# Substitutions in a nanobody modelled against 1,4-dihydroxy-2-naphthoyl-CoA hydrolase

The starting design was a 118-residue nanobody that lay across a strand and a neighbouring helix of its target, the 1,4-dihydroxy-2-naphthoyl-CoA hydrolase of menaquinone biosynthesis in Actinomycetota. All structures and binding changes came from computational prediction, not measurement.

Target: MLRTAGTLVERMGIELVEAAPERLVATMPVAGNTQPYGLLHGGASVVLAETLGSVGAALHAGPDRVAVGVDVNATHHRAVREGTVTGTAEPLHLGRTTASYQVVVTDEAGRRVCTARITSQLRDAPPR

Starting nanobody: QVQLQESGGGLVQPGGSLRLSCIASGRTSSIAPIGWFRQVPGKERTFVSGINWRKGSAYYVNSVKGRFTISRDRAKNTVYLQMNSLKPEDTAVYYCAAYDIAGIRFYWGQGTQVTVSS

Co-folded model of the target and the binder:
Amino acid sequence: MLRTAGTLVERMGIELVEAAPERLVATMPVAGNTQPYGLLHGGASVVLAETLGSVGAALHAGPDRVAVGVDVNATHHRAVREGTVTGTAEPLHLGRTTASYQVVVTDEAGRRVCTARITSQLRDAPPR
Amino acid sequence: QVQLQESGGGLVQPGGSLRLSCIASGRTSSIAPIGWFRQVPGKERTFVSGINWRKGSAYYVNSVKGRFTISRDRAKNTVYLQMNSLKPEDTAVYYCAAYDIAGIRFYWGQGTQVTVSS
């Protein structure tokens, strides 16, 4: 029997909706990702943003390179108590050795919840 | 792991059509989304079209909108790219890519050649 360890993305309910180097979108439920007062944990927004930035960098890198996260910056603007948040990533820079994405997390009304910048370094993958 | 197998490429005249298929096998329950990229020799691989695996919503690069249609058959773990009104600039190797949401990485197929020439 195969045992599958859950990833943070799976545990947090993050669902990738669109994935292109120019635009990525993912959703995440508030339920199960709250801080002790019942609001969406700020760190959960950061995981959503990091995920989007990392996926974008990996898409840009292609099969022969790997992307390694090197910087995360996030600012939290608005609390969310329930429902689903959406992260939308768009590139700031897609280079040969560096990829950087801005991610905006919004609530169901489209209000800005978090703004993040994710920077990744691109390196050659080892031969297979 | 997830394995992707493309098929359906070939030689076609300008204005013609081709349908590409990408069959996903292995641990497919964590796949999303699936999309198509293309690469001309000496140039970088570029995005063509993607589809949300669960909801079926499609998105396209501007240069193929109205000409290409992506669709999926979840029962067969297959994604299709219907390419109509083909132009010589569509000539490329077409790759299927999928993301394993278990966090492992993108999986890429071996590619299928599309050549649009008189």
């Amino acid at each position: 029997m195969l045992r599958t360890a859950g990833t943070l993305v799976e545990r947090m309910g993050i669902e990738l909706v669109e994935a292109a180097p120019e635009r990525l979108v993912a959703t995440m439920p508030v339920a199960g990702n709250t801080q002790p007062y019942g609001l969406l944990h700020g760190g959960a927004s950061v995981v959503l943003a990091e995920t989007l930035g990392s996926v974008g960098a990996a898409l840009h890198a292609g099969p022969d390179r790997v992307a390694v996260g090197v910087d995360v910056n996030a600012t939290h603007h608005r609390a969310v108590r329930e429902g689903t948040v959406t992260g939308t990533a768009e590139p700031l820079h897609l280079g040969r050795t560096t990829a950087s994405y801005q991610v905006v997390v919004t609530d169901e009304a489209g209000r800005r919840v978090c703004t993040a910048r994710i920077t990744s370094q691109l390196r050659d993958a080892p031969p297979r | 792991q997830v394995q992707l197998q493309e098929s359906g490429g070939g030689l076609v005249q300008p204005g013609g059509s081709l349908r590409l298929s990408c069959i996903a096998s292995g641990r497919t329950s964590s796949i999303a989304p699936i999309g198509w990229f293309r690469q001309v020799p000496g140039k970088e691989r570029t995005f063509v079209s993607g589809i949300n695996w669960r909801k079926g919503s499609a998105y396209y690069v501007n240069s193929v909108k109205g000409r290409f249609t992506i669709s999926r058959d979840r029962a067969k773990n297959t994604v299709y790219l219907q390419m109509n009104s083909l132009k010589p600039e569509d000539t490329a190797v077409y790759y299927c890519a999928a993301y394993d949401i278990a966090g492992i990485r993108f999986y890429w197929g071996q590619g299928t050649q599309v050549t649009v020439s008189s």

Residues were numbered sequentially along each chain, without an antibody scheme. The nanobody's CDR2 followed the target strand: Arg54 formed a salt bridge with Glu15, while Asn52 and Tyr59 hydrogen-bonded to the backbone of Val17 and Ala19, respectively. From CDR3, Tyr99 and Phe106 covered a hydrophobic patch comprising target Leu16, Val55, Ala58 and Leu59. Framework residues Phe37, Arg45, Phe47 and Trp108 rested around target Pro21 and Pro63.

Each mutant was compared with its parent, the best design up to that point.

## Alanine 32 to serine, proline 33 to arginine, tyrosine 59 to glycine, phenylalanine 106 to leucine

Ala32 and Pro33 in CDR1 had no persistent contacts. Tyr59 lay against target Glu18 and Ala19, and Phe106 against the helix. Predicted binding was far weaker, and the mutant could not be placed reliably. Removing two aromatic contacts was a plausible cause, although the four effects were inseparable.

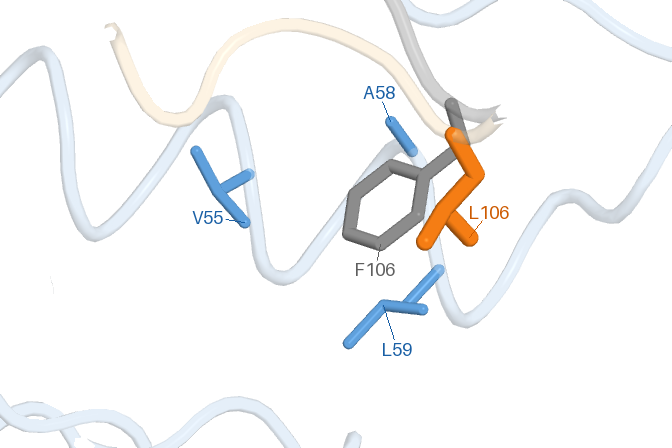
Phenylalanine 106 (gray) to leucine (orange), superposed on the parent's pose, with target Val55, Ala58 and Leu59 (blue). Dashes in these pictures mark polar contacts in a single prediction; the text goes by what most predictions agree on, which may be fewer bonds.

## Glycine 103 to leucine, phenylalanine 106 to tyrosine

In CDR3, Gly103 had no regular partner, whereas Phe106 covered target Val55, Ala58 and Leu59. The mutant came out behind in the prediction. Tyr106 kept those partners, Leu103 reached target Leu2 and Thr4, and further packing appeared elsewhere, so the contacts did not explain the loss.

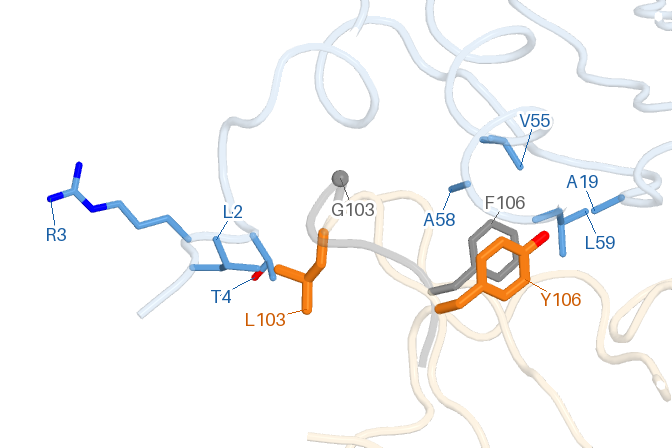
Phenylalanine 106 to tyrosine and glycine 103 to leucine, with target Leu2, Thr4, Val55 and Leu59.

## Lysine 55 to arginine, tyrosine 99 to threonine

Lys55 in CDR2 made no lasting contact, and Tyr99 rested on target Leu16 and Val55. Predicted binding was improved, and this mutant became the parent. In a shifted pose, Arg55 formed a salt bridge with target Glu15 and lay against Val17, while Thr99 only grazed target Leu16. A second arginine at the acidic residue probably outweighed the lost aromatic packing.

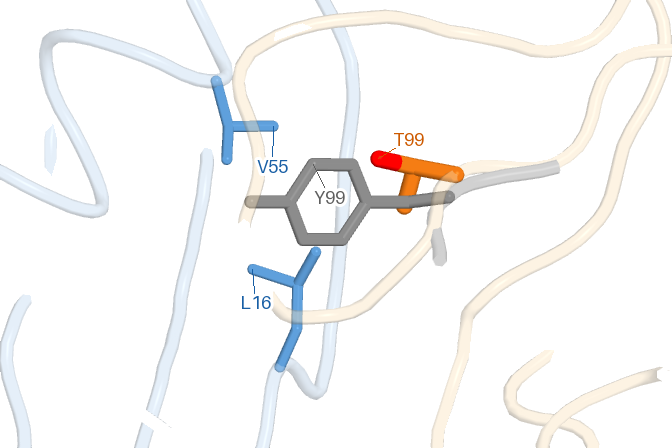
Tyrosine 99 to threonine, with target Leu16 and Val55.

## Proline 33 to isoleucine, isoleucine 101 to methionine, isoleucine 104 to serine, phenylalanine 106 to tryptophan

Pro33 now touched target Leu16, Glu18 and Ala19. In CDR3, Ile101 met target Glu15, Phe106 met target Val55 and Leu59, and Ile104 had no regular partner. The combination was computed to be favorable and was carried forward.

Trp106 spanned target Ala19, Val55, Ala58 and Leu59 and hydrogen-bonded to the Val55 backbone. Ile33 stayed on the strand, Met101 brushed target Val9, and Ser104 remained unengaged. The indole's larger surface and NH donor may have helped, though no substitution was tested alone.

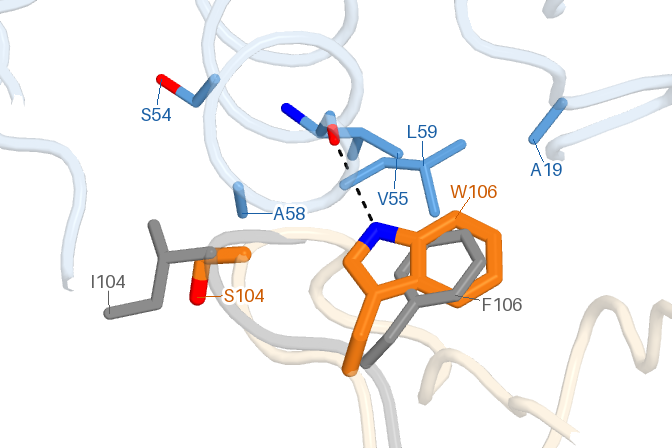
Phenylalanine 106 to tryptophan and isoleucine 104 to serine, with target Ala19, Val55, Ala58 and Leu59.

## Arginine 27 to leucine, isoleucine 33 to serine

In CDR1, Arg27 grazed target Met1, and Ile33 lay on target Glu18 and Ala19. Predicted binding was sharply reduced. Leu27 found no partner, and Ser33 scarcely reached target Ala19, suggesting that a small polar residue left the strand poorly covered.

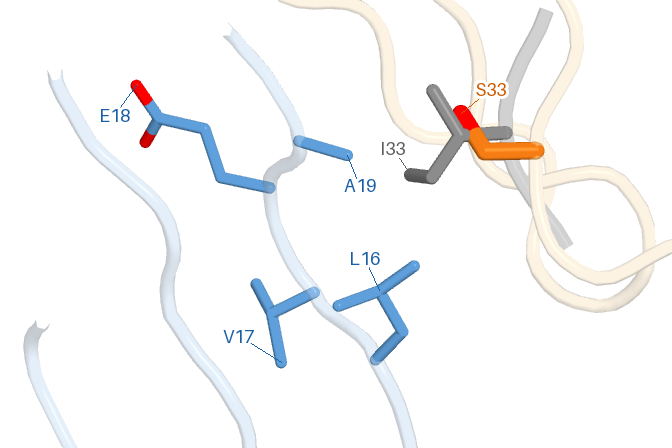
Isoleucine 33 to serine, with target Leu16 through Ala19.

## Isoleucine 34 to valine, threonine 99 to phenylalanine

Ile34 in CDR1 had no persistent contact, and Thr99 only skimmed target Leu16. This mutant came out ahead in the prediction and became the parent. Phe99 packed against target Leu16 and Val55, Met101 also gained contact with Leu16, and Val34 stayed unengaged. Returning an aromatic ring to the hydrophobic patch was the likelier explanation.

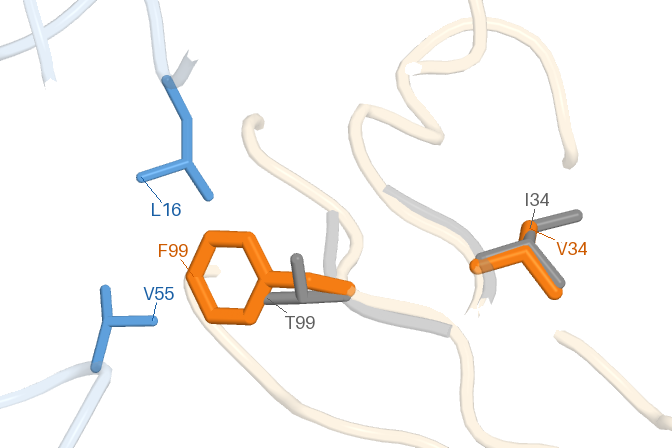
Threonine 99 to phenylalanine and isoleucine 34 to valine, with target Leu16 and Val55.

## Asparagine 52 to phenylalanine, tryptophan 106 to leucine

Both original residues hydrogen-bonded to the target backbone, Asn52 at Leu16 and Val17, and Trp106 at Val55. The pair of substitutions was computed to be highly unfavorable. The pose shifted, with Phe52 on target Glu15 and Leu16 and Leu106 on only Ala58 and Leu59, and the nanobody's Ile33 and Phe37 lost contacts. Neither new side chain could donate a hydrogen bond, which probably contributed.

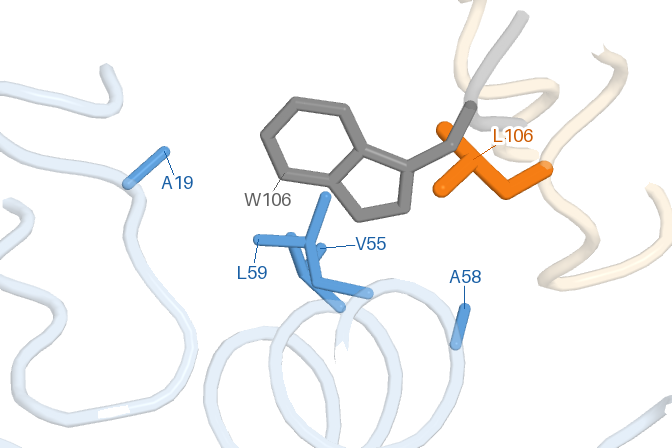
Tryptophan 106 to leucine, with target Ala19, Val55, Ala58 and Leu59.

## Isoleucine 33 to valine, arginine 55 to tyrosine

Ile33 covered target Leu16, Glu18 and Ala19, while Arg55 engaged target Glu15 and Val17. Predicted binding was essentially unchanged, and the parent was kept. Val33 retained target Leu16, and Tyr55 made only glancing contact with Glu15. The second salt bridge thus appeared dispensable in this background, which tempered the explanation for the earlier gain.

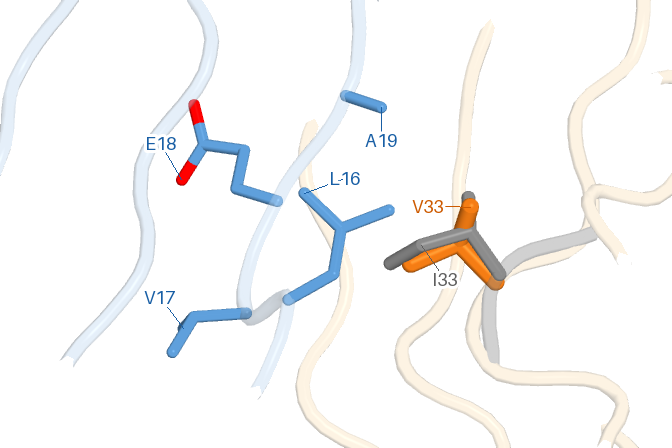
Isoleucine 33 to valine, with target Leu16 through Ala19.

## Isoleucine 33 to arginine, tyrosine 59 to glycine

Ile33 and Tyr59 both lay against target Glu18 and Ala19, with Tyr59 also bonding to the backbone. The mutant fell far behind in the prediction and had no reliable pose. Despite the nearby glutamate, arginine may have fitted poorly beside target Leu16, while glycine offered nothing to replace the ring.

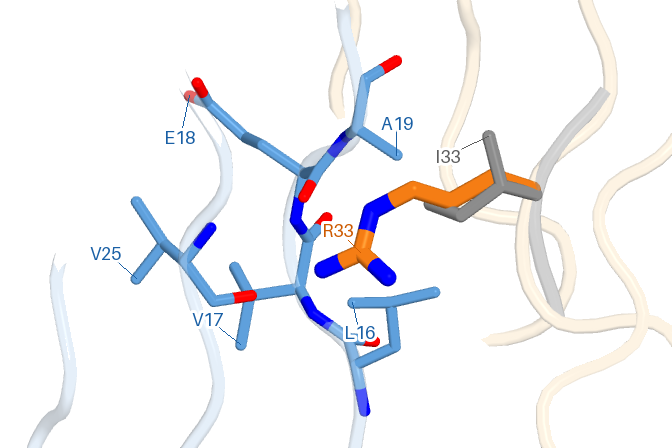
Isoleucine 33 to arginine, superposed on the parent's pose, with target Leu16 through Ala19.

## Alanine 32 to tyrosine, methionine 101 to tyrosine

Ala32 lightly touched target Leu16, and Met101 nestled against target Val9, Ile14 and Leu16. Predicted binding was much weaker. The nanobody adopted a different pose, with both tyrosines on target Val9. The original arrangement may have lacked room for two rigid rings.

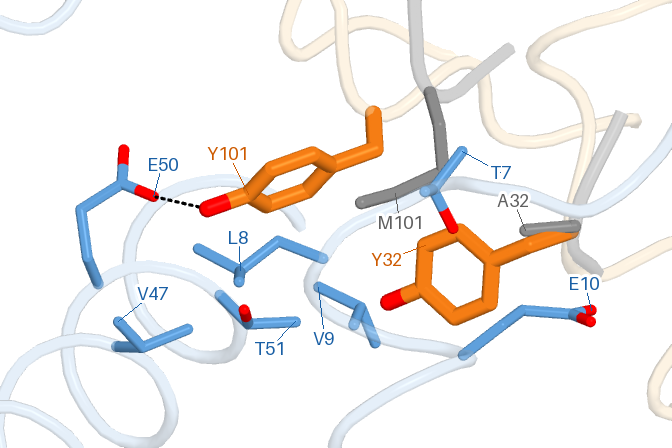
Methionine 101 to tyrosine and alanine 32 to tyrosine, with target Thr7 through Glu10 and the parent superposed on the new pose.

## Isoleucine 33 to lysine, methionine 101 to tryptophan

Ile33 and Met101 shared target Leu16 as a packing partner. Replacing both greatly reduced predicted binding. In a different pose, Trp101 touched target Val9, Ile14, Glu15, Leu16 and Val55, but Lys33 left the strand and merely grazed target Leu59. Broad contact by one residue apparently did not compensate for the rearrangement.

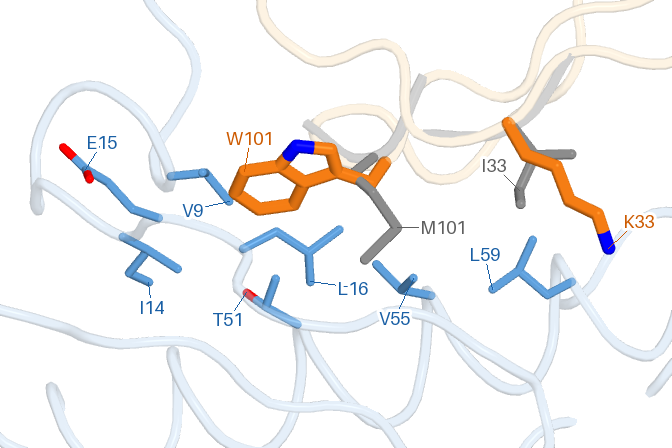
Methionine 101 to tryptophan and isoleucine 33 to lysine, with target Val9, Leu16 and Leu59 and the parent superposed on the new pose.

## Asparagine 52 to serine, tyrosine 59 to glutamate

Asn52 and Tyr59 supplied the hydrogen bonds to the target strand's backbone. Predicted binding was weaker. Ser52 hardly reached target Val17, and Glu59 sat against target Glu18. Lost hydrogen bonds and repulsion between the carboxylates were both plausible causes.

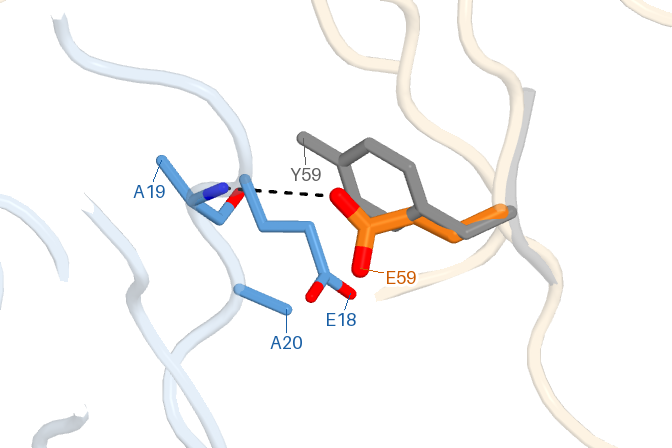
Tyrosine 59 to glutamate, with target Glu18, Ala19 and Ala20.

## Alanine 32 to tryptophan, arginine 54 to asparagine

Ala32 skimmed target Leu16, and Arg54 paired with target Glu15. The prediction placed this mutant far behind its parent. The nanobody docked differently, with Trp32 on target Val9, Ile14, Leu16 and Thr51, and Asn54 hydrogen-bonded to target Thr4. Besides the lost salt bridge, the indole may have competed for the surface that Met101 had occupied.

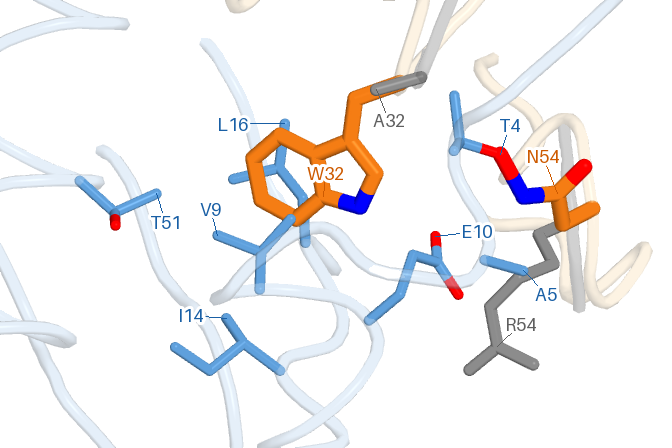
Alanine 32 to tryptophan and arginine 54 to asparagine, with target Thr4, Val9 and Leu16 and the parent superposed on the new pose.

## Serine 29 to lysine, alanine 102 to isoleucine

Ser29 in CDR1 had no regular partner, and Ala102 in CDR3 rested on target Thr4. The mutant came out about level in the prediction, so the parent was retained. Lys29 remained unengaged, and Ile102 brushed target Leu2, Thr7 and Glu10. Both positions seemed peripheral.

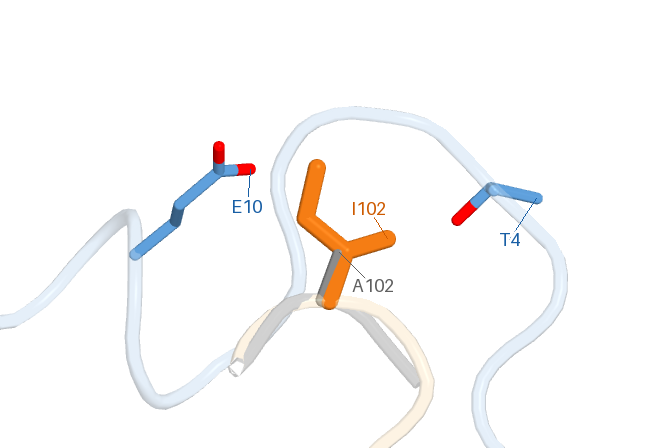
Alanine 102 to isoleucine, with target Thr4 and Glu10.

## Asparagine 52 to methionine, arginine 54 to asparagine

Asn52 bonded to the target backbone at Leu16 and Val17, near the salt bridge from Arg54 to target Glu15. These substitutions were computed to be strongly unfavorable. Met52 touched the same residues without hydrogen bonds, Asn54 disengaged, and the nanobody's Ile33, Phe99 and Trp106 lost some packing. The polar contacts of CDR2 may therefore have helped position the other loops.

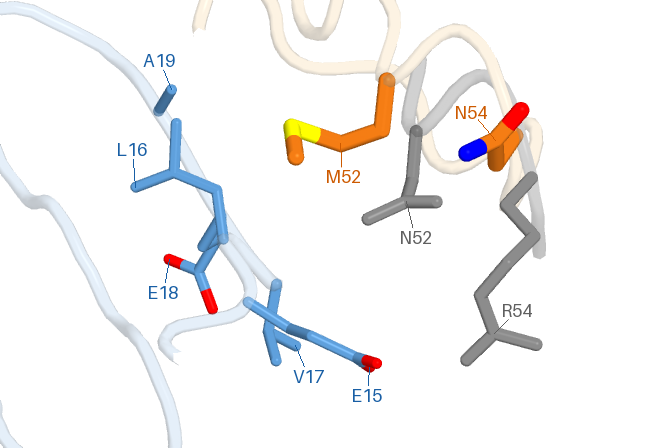
Asparagine 52 to methionine and arginine 54 to asparagine, with target Glu15 through Ala19.

## Substitutions carried forward

The best design combined proline 33 to isoleucine, isoleucine 34 to valine, lysine 55 to arginine, tyrosine 99 to phenylalanine, isoleucine 101 to methionine, isoleucine 104 to serine and phenylalanine 106 to tryptophan. Its predicted binding was far stronger than the starting design's, and its interface was modelled with confidence.

Final nanobody: QVQLQESGGGLVQPGGSLRLSCIASGRTSSIAIVGWFRQVPGKERTFVSGINWRRGSAYYVNSVKGRFTISRDRAKNTVYLQMNSLKPEDTAVYYCAAFDMAGSRWYWGQGTQVTVSS

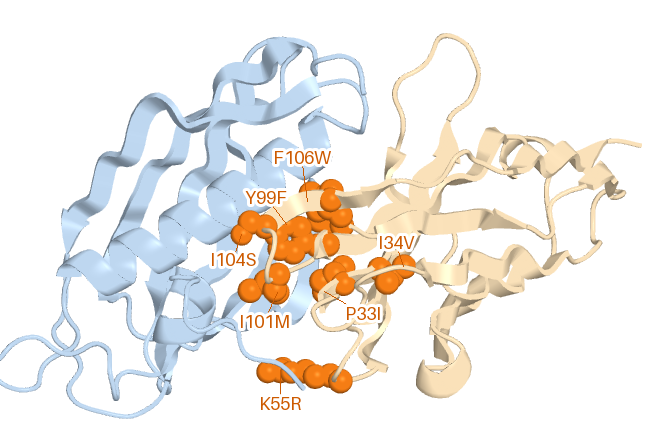
The final complex, with the target pale blue, the nanobody pale orange and side chains differing from the start as orange spheres.

Along the target strand, the predictions favored side chains able to hydrogen-bond to its backbone, namely Asn52 and Tyr59, together with a positive Arg54 opposite target Glu15. Position 33 suited a branched aliphatic residue, while the charge at 55 appeared optional.

Over the hydrophobic patch, they favored aromatic Phe99 and Trp106, the latter also bonding to the helix backbone, with flexible Met101 against target Val9, Ile14 and Leu16. The framework aromatics Phe37, Phe47 and Trp108 completed the interface but were never varied.

The changes to avoid, all inferred from combined substitutions, were bulky aromatics at nanobody positions 32 or 101, serine or a positive charge at 33, leucine at 106, and replacements that removed the polar contacts at 52, 54 or 59, including an acid facing target Glu18.